Side-chain requirements of a minibinder against a GlcG/HbpS family protein

The site on this bacterial GlcG/HbpS family heme-binding protein posed a problem of mixed chemistry: aromatic and aliphatic side chains lay beside glycine-rich backbone and charged loops. A binder had to cover the oily surface without stranding polar groups away from water. All structures and binding effects described here were predicted by computation, and none was measured.

Target sequence: MTLTLNDADRIADGCIAKARELGLQPLTVVILDAGAHYLVLKREDGAGFLRHQMAHAKAFGALGFGKGTRFFAEQSARNPQVVANMIAAIDGELFPSPGGVLVLDAEGRVAGAIGVSGDLGDRDEAAALGGIEAAGFAAATGGSA

Starting binder, 73 residues: DEEFIRRVIDELRKVIRFLKSFDSEEKKAAGDAAEAALEKAKKIKDPTKKMEELYKVMDMLLEGLGMPPVFLR

Predicted complex (target, then binder):
Amino acid sequence: MTLTLNDADRIADGCIAKARELGLQPLTVVILDAGAHYLVLKREDGAGFLRHQMAHAKAFGALGFGKGTRFFAEQSARNPQVVANMIAAIDGELFPSPGGVLVLDAEGRVAGAIGVSGDLGDRDEAAALGGIEAAGFAAATGGSA
Amino acid sequence: DEEFIRRVIDELRKVIRFLKSFDSEEKKAAGDAAEAALEKAKKIKDPTKKMEELYKVMDMLLEGLGMPPVFLR
């Protein structure tokens, strides 16, 4: 299945609610469906000028690789030159920091992705997870844990 | 969607070239295997099934680059 607009609105609202619960910096949230179509872009008041580009790159990169962006954050810690050179080879449509999370349906298939930018990557991811779970979907961060 | 699928295929080709650029017979062989798998995946009509196969090709390439998938399926 792929995410609907209604699903994406619920996930985005839950993400922002989680961010306010955690006291995060203002976020920008992008949600793409399984075909990488925009469903939602929400920018909290005061969020940085280019955060929509970063949020999109996290969501889009996650969909393109089939891996939440934490996978690449962890790989960068072990193989920073290989990861950086790979990103350059594909012209950088991957932001290798946490905050790009795959949204999975009940069968474990990729239904879409959320990308969150505005705070530290770990905190961006925590907000994304809060929104996904509150909306009743499963998440894949790409992390080893 | 045909546009996203085309973009993923283009990105896979770039990763294949990168993997084969290493002075390693193992990595070159992995790149050749991934290229063959990519060409088979391109012929699949069902977009969902095609994307599943394209993700498998990406996993092959990531493994060849020393980035083993955490959730290989």
């Amino acid at each position: 299945m792929t995410l609907t607009l209604n699903d994406a609105d619920r996930i985005a609202d839950g993400c922002i609610a989680k961010a306010r619960e955690l006291g995060l910096q203002p976020l920008t949230v992008v949600i793409l469906d399984a075909g990488a179509h925009y469903l939602v872009l929400k920018r909290e008041d005061g969020a940085g000028f280019l955060r929509h580009q970063m949020a999109h790159a996290k969501a889009f990169g996650a969909l393109g690789f089939g891996k939440g962006t934490r996978f690449f954050a962890e790989q960068s810690a072990r193989n920073p030159q290989v990861v950086a050179n790979m990103i350059a080879a594909i012209d950088g449509e991957l932001f290798p920091s946490p905050g790009g999370v795959l949204v999975l349906d009940a069968e474990g298939r990729v239904a879409g992705a959320i990308g969150v930018s505005g705070d530290l990557g770990d905190r961006d991811e925590a907000a994304a997870l809060g929104g996904i779970e509150a909306a009743g979907f499963a998440a894949a961060t790409g992390g080893s844990a | 969607d045909e546009e996203f699928i085309r973009r993923v295929i283009d990105e896979l080709r770039k990763v294949i070239r990168f993997l084969k650029s290493f002075d390693s017979e193992e990595k070159k062989a992995a790149g050749d295997a991934a290229e063959a798998a990519l060409e088979k995946a391109k012929k699949i009509k069902d977009p969902t099934k095609k994307m599943e196969e394209l993700y498998k090709v990406m996993d092959m390439l990531l493994e060849g680059l020393g980035m083993p998938p955490v959730f290989l399926r």

The binder met the site with helix 1, helix 3 and the loop following helix 3. Each candidate was made from, and compared with, the best design so far, called the baseline. All mutations were in the binder.

(1) F18H and Y55I were combined. In helix 1, F18 had rested on target N85, M86 and A89; in helix 3, Y55 had covered target F65 and G66 and hydrogen-bonded to the backbone of L63. Predicted binding was far weaker, and no reliable pose emerged. A more polar ring, the lost hydrogen bond, or both could have been responsible.

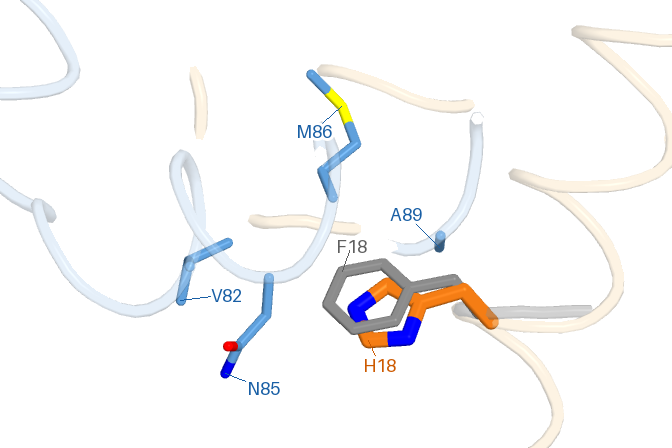
F18H overlaid on the baseline pose near target V82, N85, M86 and A89, with the old side chain gray, the new one orange and target residues blue. Each close-up shows one of several predicted models, with close polar atoms joined by dashes; the text follows the consensus of the predictions, so the two can differ.

(2) M67A shortened a loop methionine that had lain against target F71, Q75 and M86. With it in place, the modelled binder plausibly bound far worse. Its placement became uncertain, suggesting that this patch needed a long nonpolar side chain, for which a methyl group was no substitute.

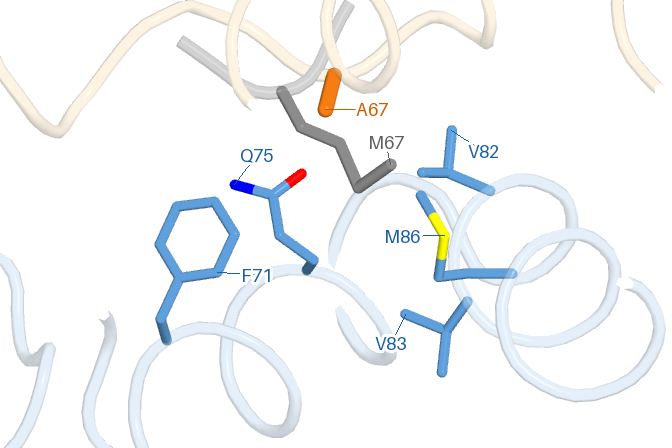
M67A beside target F71, Q75, V82, V83 and M86.

(3) K14I was paired with F71Y. K14, in helix 1, had leaned on target I90, while the binder's own F71, in a loop, had no lasting target contact. Predicted affinity was lower than the baseline's, with no dependable pose. Branched isoleucine may have fitted less well than flexible lysine, though the tyrosine's effect was not separated.

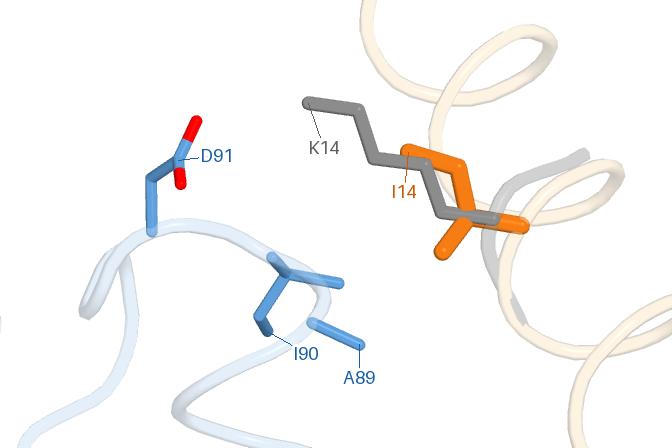
K14I beside target A89, I90 and D91.

(4) V15A and F18S reduced two helix 1 side chains. V15 had grazed target I90, and F18 had covered N85, M86 and A89. Computed binding weakened greatly, and the binder could not be placed with confidence. Both mutations removed nonpolar bulk, probably leaving this part of the target poorly covered.

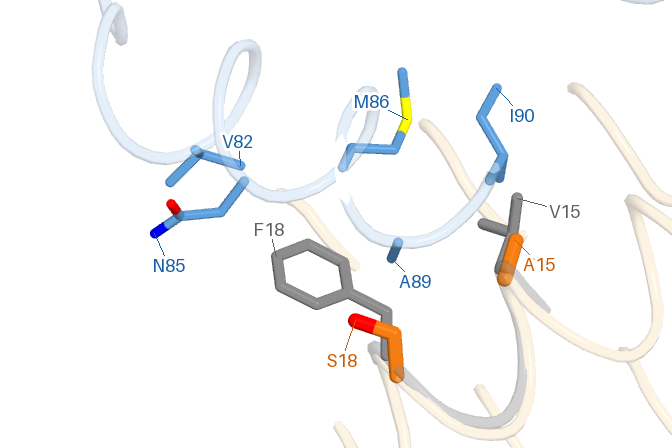
F18S and V15A overlaid on the baseline pose near target V82, N85, M86, A89 and I90.

(5) E52H replaced a helix 3 glutamate that had only brushed target R109. The resulting binder was expected to bind far worse and had no settled pose. Losing a negative charge near arginine may have mattered, but so faint a contact did not explain so large an effect.

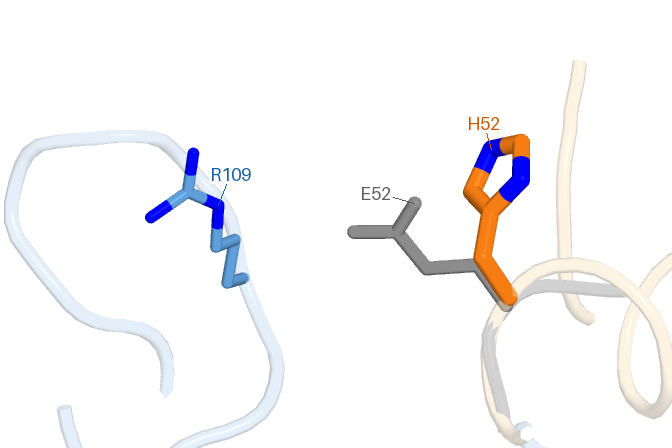
E52H overlaid on the baseline pose near target R109.

(6) F4A accompanied L65I. F4, early in helix 1, had sat against target G35, A36, F60 and L63; binder L65, in helix 3, had touched target M86. Predicted affinity fell far below the baseline's, and no credible pose remained. Alanine presumably vacated the space the ring had filled, while isoleucine's branching may have disturbed the helix.

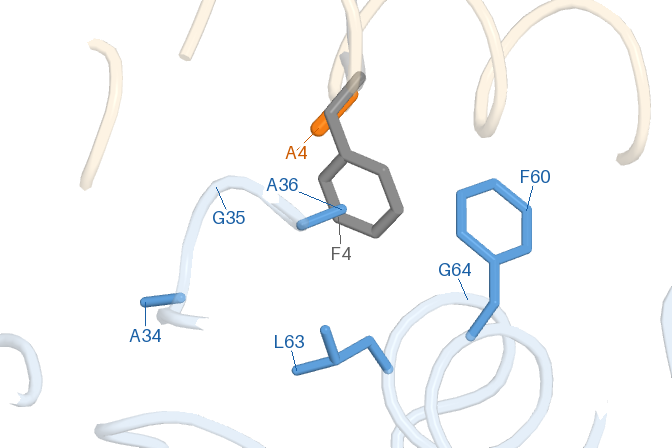
F4A overlaid on the baseline pose near target G35, A36, F60 and L63.

(7) Y55F removed only the hydroxyl that had bonded to the target's L63 backbone, keeping the ring that had covered F65 and G66. Predicted binding was far weaker, and the pose was no longer well defined. This isolated change implied that the hydrogen bond helped fix the binder in place, and that a ring alone was insufficient.

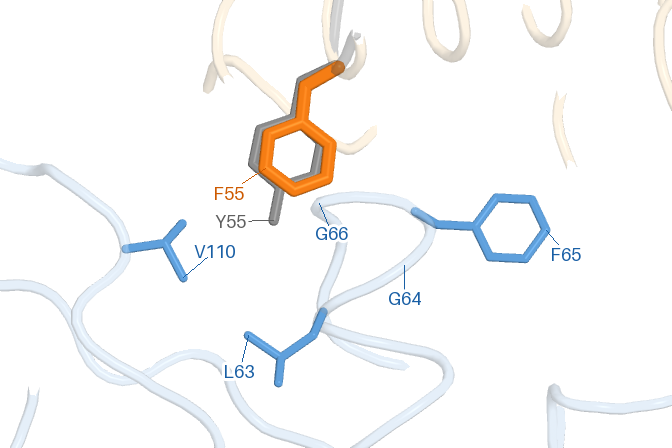
Y55F overlaid on the baseline pose near target L63, G64, F65 and G66.

(8) M58Y altered a helix 3 methionine that had pressed on target F65. With tyrosine there, the modelled binder plausibly bound far worse, and no trustworthy pose was found. The rigid, bulky ring probably lacked room where methionine could bend to fit.

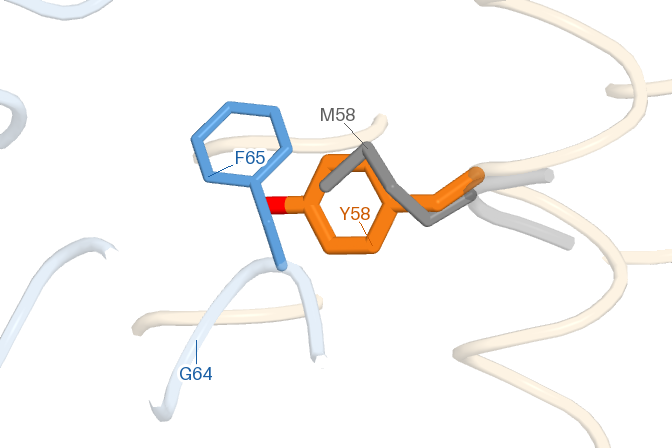
M58Y beside target G64 and F65.

(9) P68L replaced a loop proline that had skimmed target F71 and Q75. Predicted affinity was higher than the baseline's. L68 settled against target F71, and binder L62 gained contact with target F72. A larger nonpolar side chain and a freer backbone likely helped the binder fit these aromatic rings. P68L was carried forward.

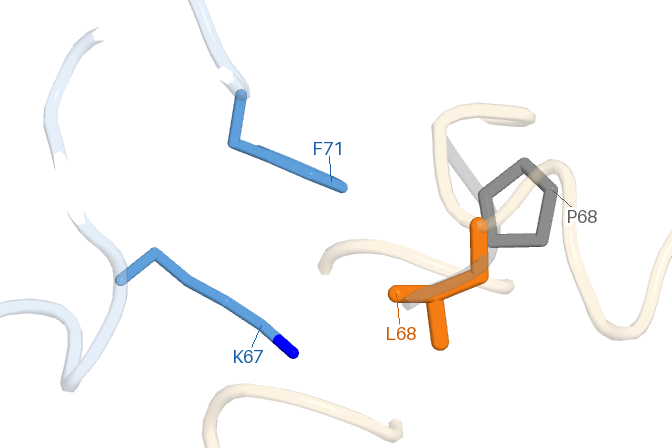
P68L beside target K67 and F71.

(10) F4L was combined with L65G. F4 had contacted target G35, A36, F60 and L63, and binder L65 now lay on target V82 and M86. Computed binding was much weaker, with no reliable placement. Leucine may not have matched the flat ring, and glycine both removed a side chain and tends to loosen helices.

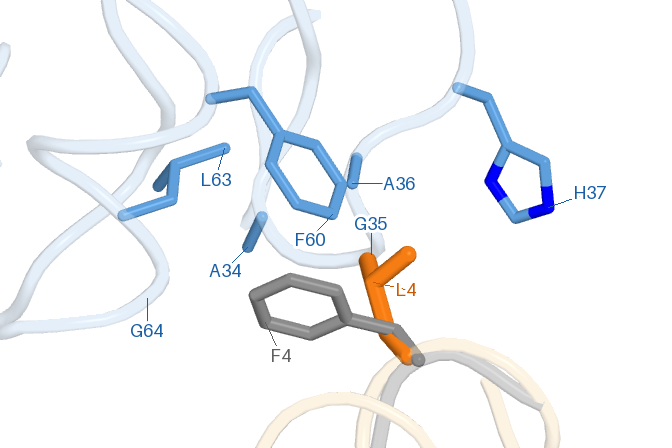
F4L overlaid on the baseline pose near target G35, A36, F60 and L63.

(11) Y55Q replaced the tyrosine that had bonded to the target's L63 backbone and touched F65, G66 and V110. The binder was expected to bind worse. Q55 hydrogen-bonded to the backbone of target F65 instead, and binder K14 gained a salt bridge with target D91, but the ring's packing was gone. Together with Y55F, this suggested that the position needed both ring and hydroxyl.

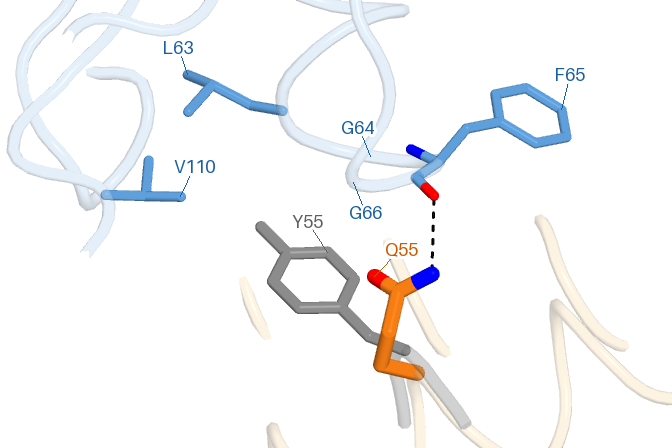
Y55Q beside target L63, G64, F65, G66 and V110.

(12) R7K and Y55V were introduced together. R7, in helix 1, had lain on target F60 and formed a salt bridge with E93; Y55 had met the target's L63–G66 stretch. Predicted affinity was far lower, without a convincing pose. Lysine kept the charge, whereas valine offered neither ring nor hydroxyl. That loss could have sufficed, so R7K could not be judged.

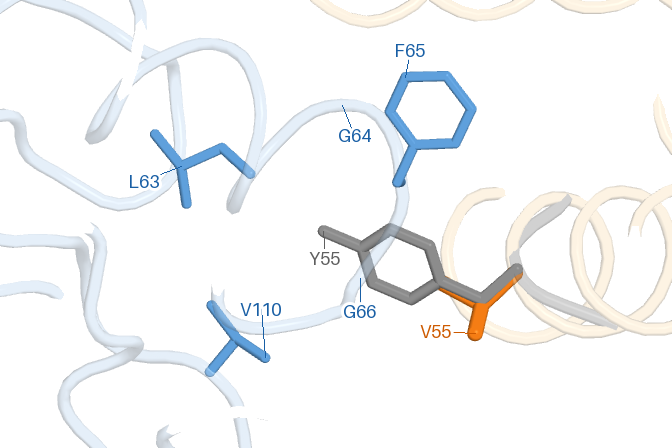
Y55V overlaid on the baseline pose near target L63, G64, F65 and G66.

(13) F4H and F18P changed two helix 1 phenylalanines, which had rested on the target around F60 and M86, respectively. Modelled binding was far weaker, and the binder's position was unresolved. Histidine brought polarity to a largely nonpolar patch, and proline probably distorted the helix as well as removing a ring.

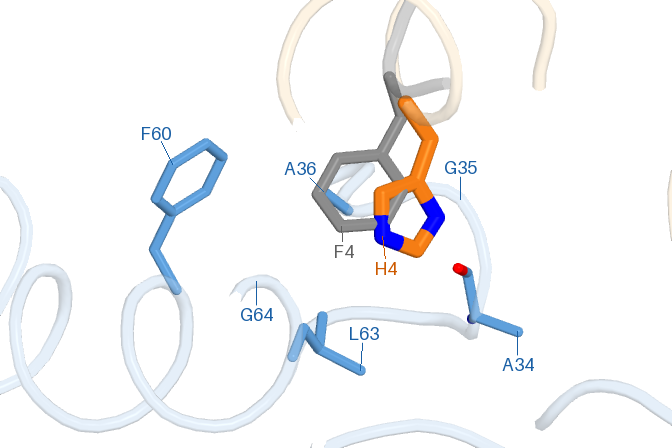
F4H overlaid on the baseline pose near target G35, A36, F60 and L63.

(14) E11D was paired with S24D. E11, in helix 1, had lightly touched target G64 and I90; S24, in a loop, had made no persistent target contact. With both in place, the binder plausibly bound better in the prediction. D11 packed against target I90, though near the like charge of E93, and binder F4 gained contact with target G64. D24 made no steady contact. The shorter acid may have allowed closer seating, but the cause was unclear. Both mutations entered the baseline.

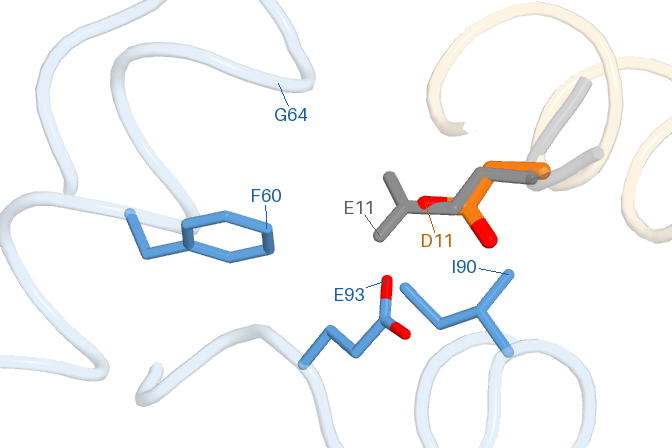
E11D beside target F60, G64, I90 and E93.

(15) D11M and V15I changed neighbors on one face of helix 1. D11 had touched target I90 close to E93, and V15 had grazed target M86 and I90. Predicted affinity rose above the baseline's. M11 packed against target F65 and I90, and I15 against F65, M86 and I90. The pair likely relieved charge repulsion and buried more nonpolar surface. Both were retained.

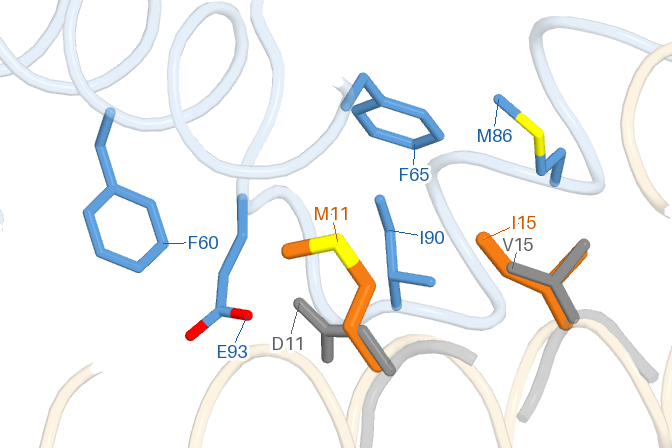
D11M and V15I beside target F60, F65, M86, I90 and E93.

(16) Y55T and D59E altered helix 3, where Y55 had met target L63, F65 and G66, and D59 had formed a salt bridge with target K67. Predicted binding was weaker. Neither new residue held a steady target contact. Threonine's hydroxyl probably could not reach the target backbone, and the longer glutamate may have misplaced its charge.

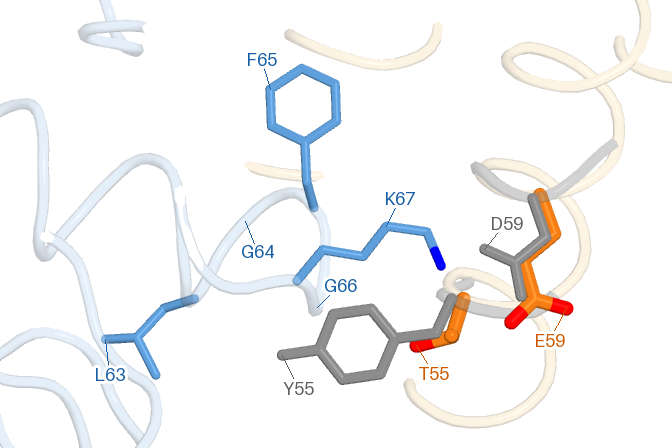
Y55T and D59E beside target L63, F65, G66 and K67.

(17) I15V and M58A trimmed two side chains. I15 had touched target F65, M86 and I90, and M58 had touched F65. The binder was expected to bind about as well as the baseline, which was kept. V15 retained target M86, A58 only grazed F65, and binder M11 gained contact with target G64. With M11 covering F65, bulk at these positions was apparently dispensable.

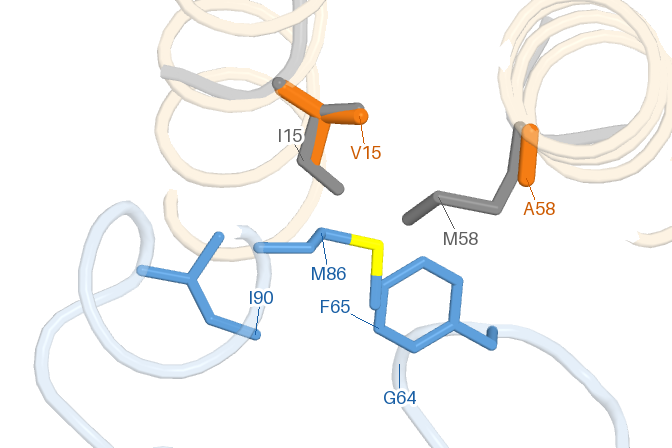
I15V and M58A beside target G64, F65, M86 and I90.

(18) M11F was combined with M67K. M11 had packed against target F65 and I90, and binder M67 against target F71, Q75, V83 and M86. Predicted affinity was far lower. F11 reached target F60, G64, F65 and E93, but the new lysine made no lasting contact. Target V82 lost binder L65 and met F18 instead. As with M67A, an uncovered nonpolar patch was a likely cause, although F11 may also have shifted the fit.

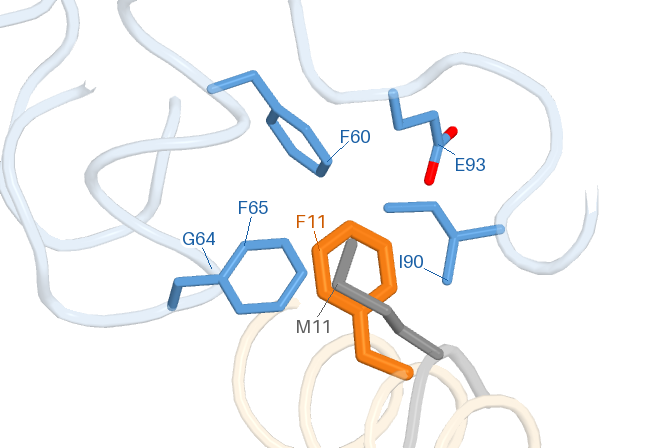
M11F beside target F60, G64, F65, I90 and E93.

(19) I15H accompanied V70P. I15 had lain on target F65, M86 and I90, while V70, in the terminal loop, had brushed target S144. Computed binding was far weaker. H15 touched target F65 and M86 and hydrogen-bonded to the M86 backbone; P70 had no steady contact. Binder M11 and M67 gained target G64 and F72, respectively, but K14 lost target I90 and D91, and F18 lost A89. The polar ring may have displaced helix 1, though proline's share was unknown.

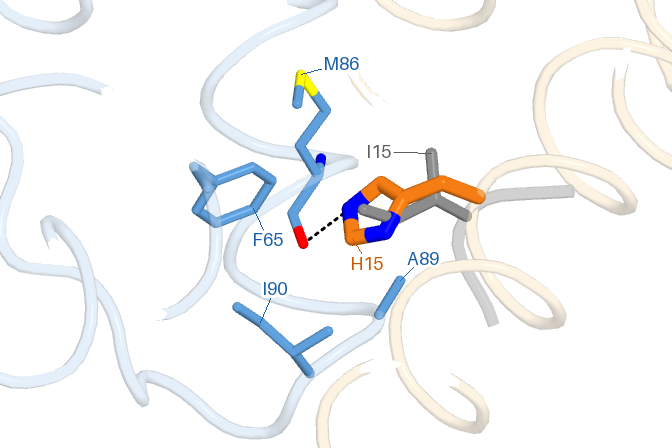
I15H beside target F65, M86, A89 and I90.

The best design was candidate 15, which differed from the start by E11M, V15I, S24D and P68L. It was predicted to bind far better than the start, with a confidently modelled interface.

Final binder: DEEFIRRVIDMLRKIIRFLKSFDDEEKKAAGDAAEAALEKAKKIKDPTKKMEELYKVMDMLLEGLGMLPVFLR

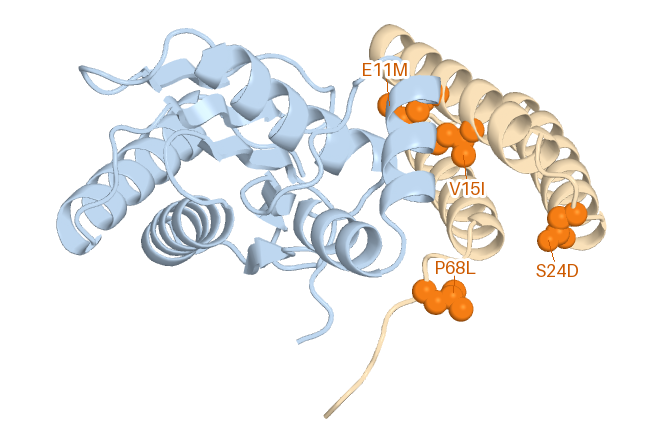
The final complex, with the target pale blue, the binder pale orange and side chains that differ from the start as orange spheres.

Overall, the predictions favored nonpolar coverage of target F65, M86 and I90, bordered by well-placed polar groups. The clearest preferences were for tyrosine at binder position 55, supplying both a ring and a hydrogen bond to the target's L63 backbone, and for the long, uncharged M67 against target F71, Q75, V83 and M86. Leucine was preferred to proline at binder position 68, although its final contact was a backbone hydrogen bond to target Q75. Paired mutations supported methionine at binder position 11, isoleucine or valine at 15, phenylalanine at 4 and 18, and leucine at 65.

At the rim, the favored design paired binder R7, K14 and D59 with target E93, D91 and K67, respectively, though none was tested alone. The predictions also favored keeping binder E52, for unclear reasons. They argued against a bulky ring at binder position 58 and, less directly, against polar or charged groups on the nonpolar face and proline or glycine within the contacting helices.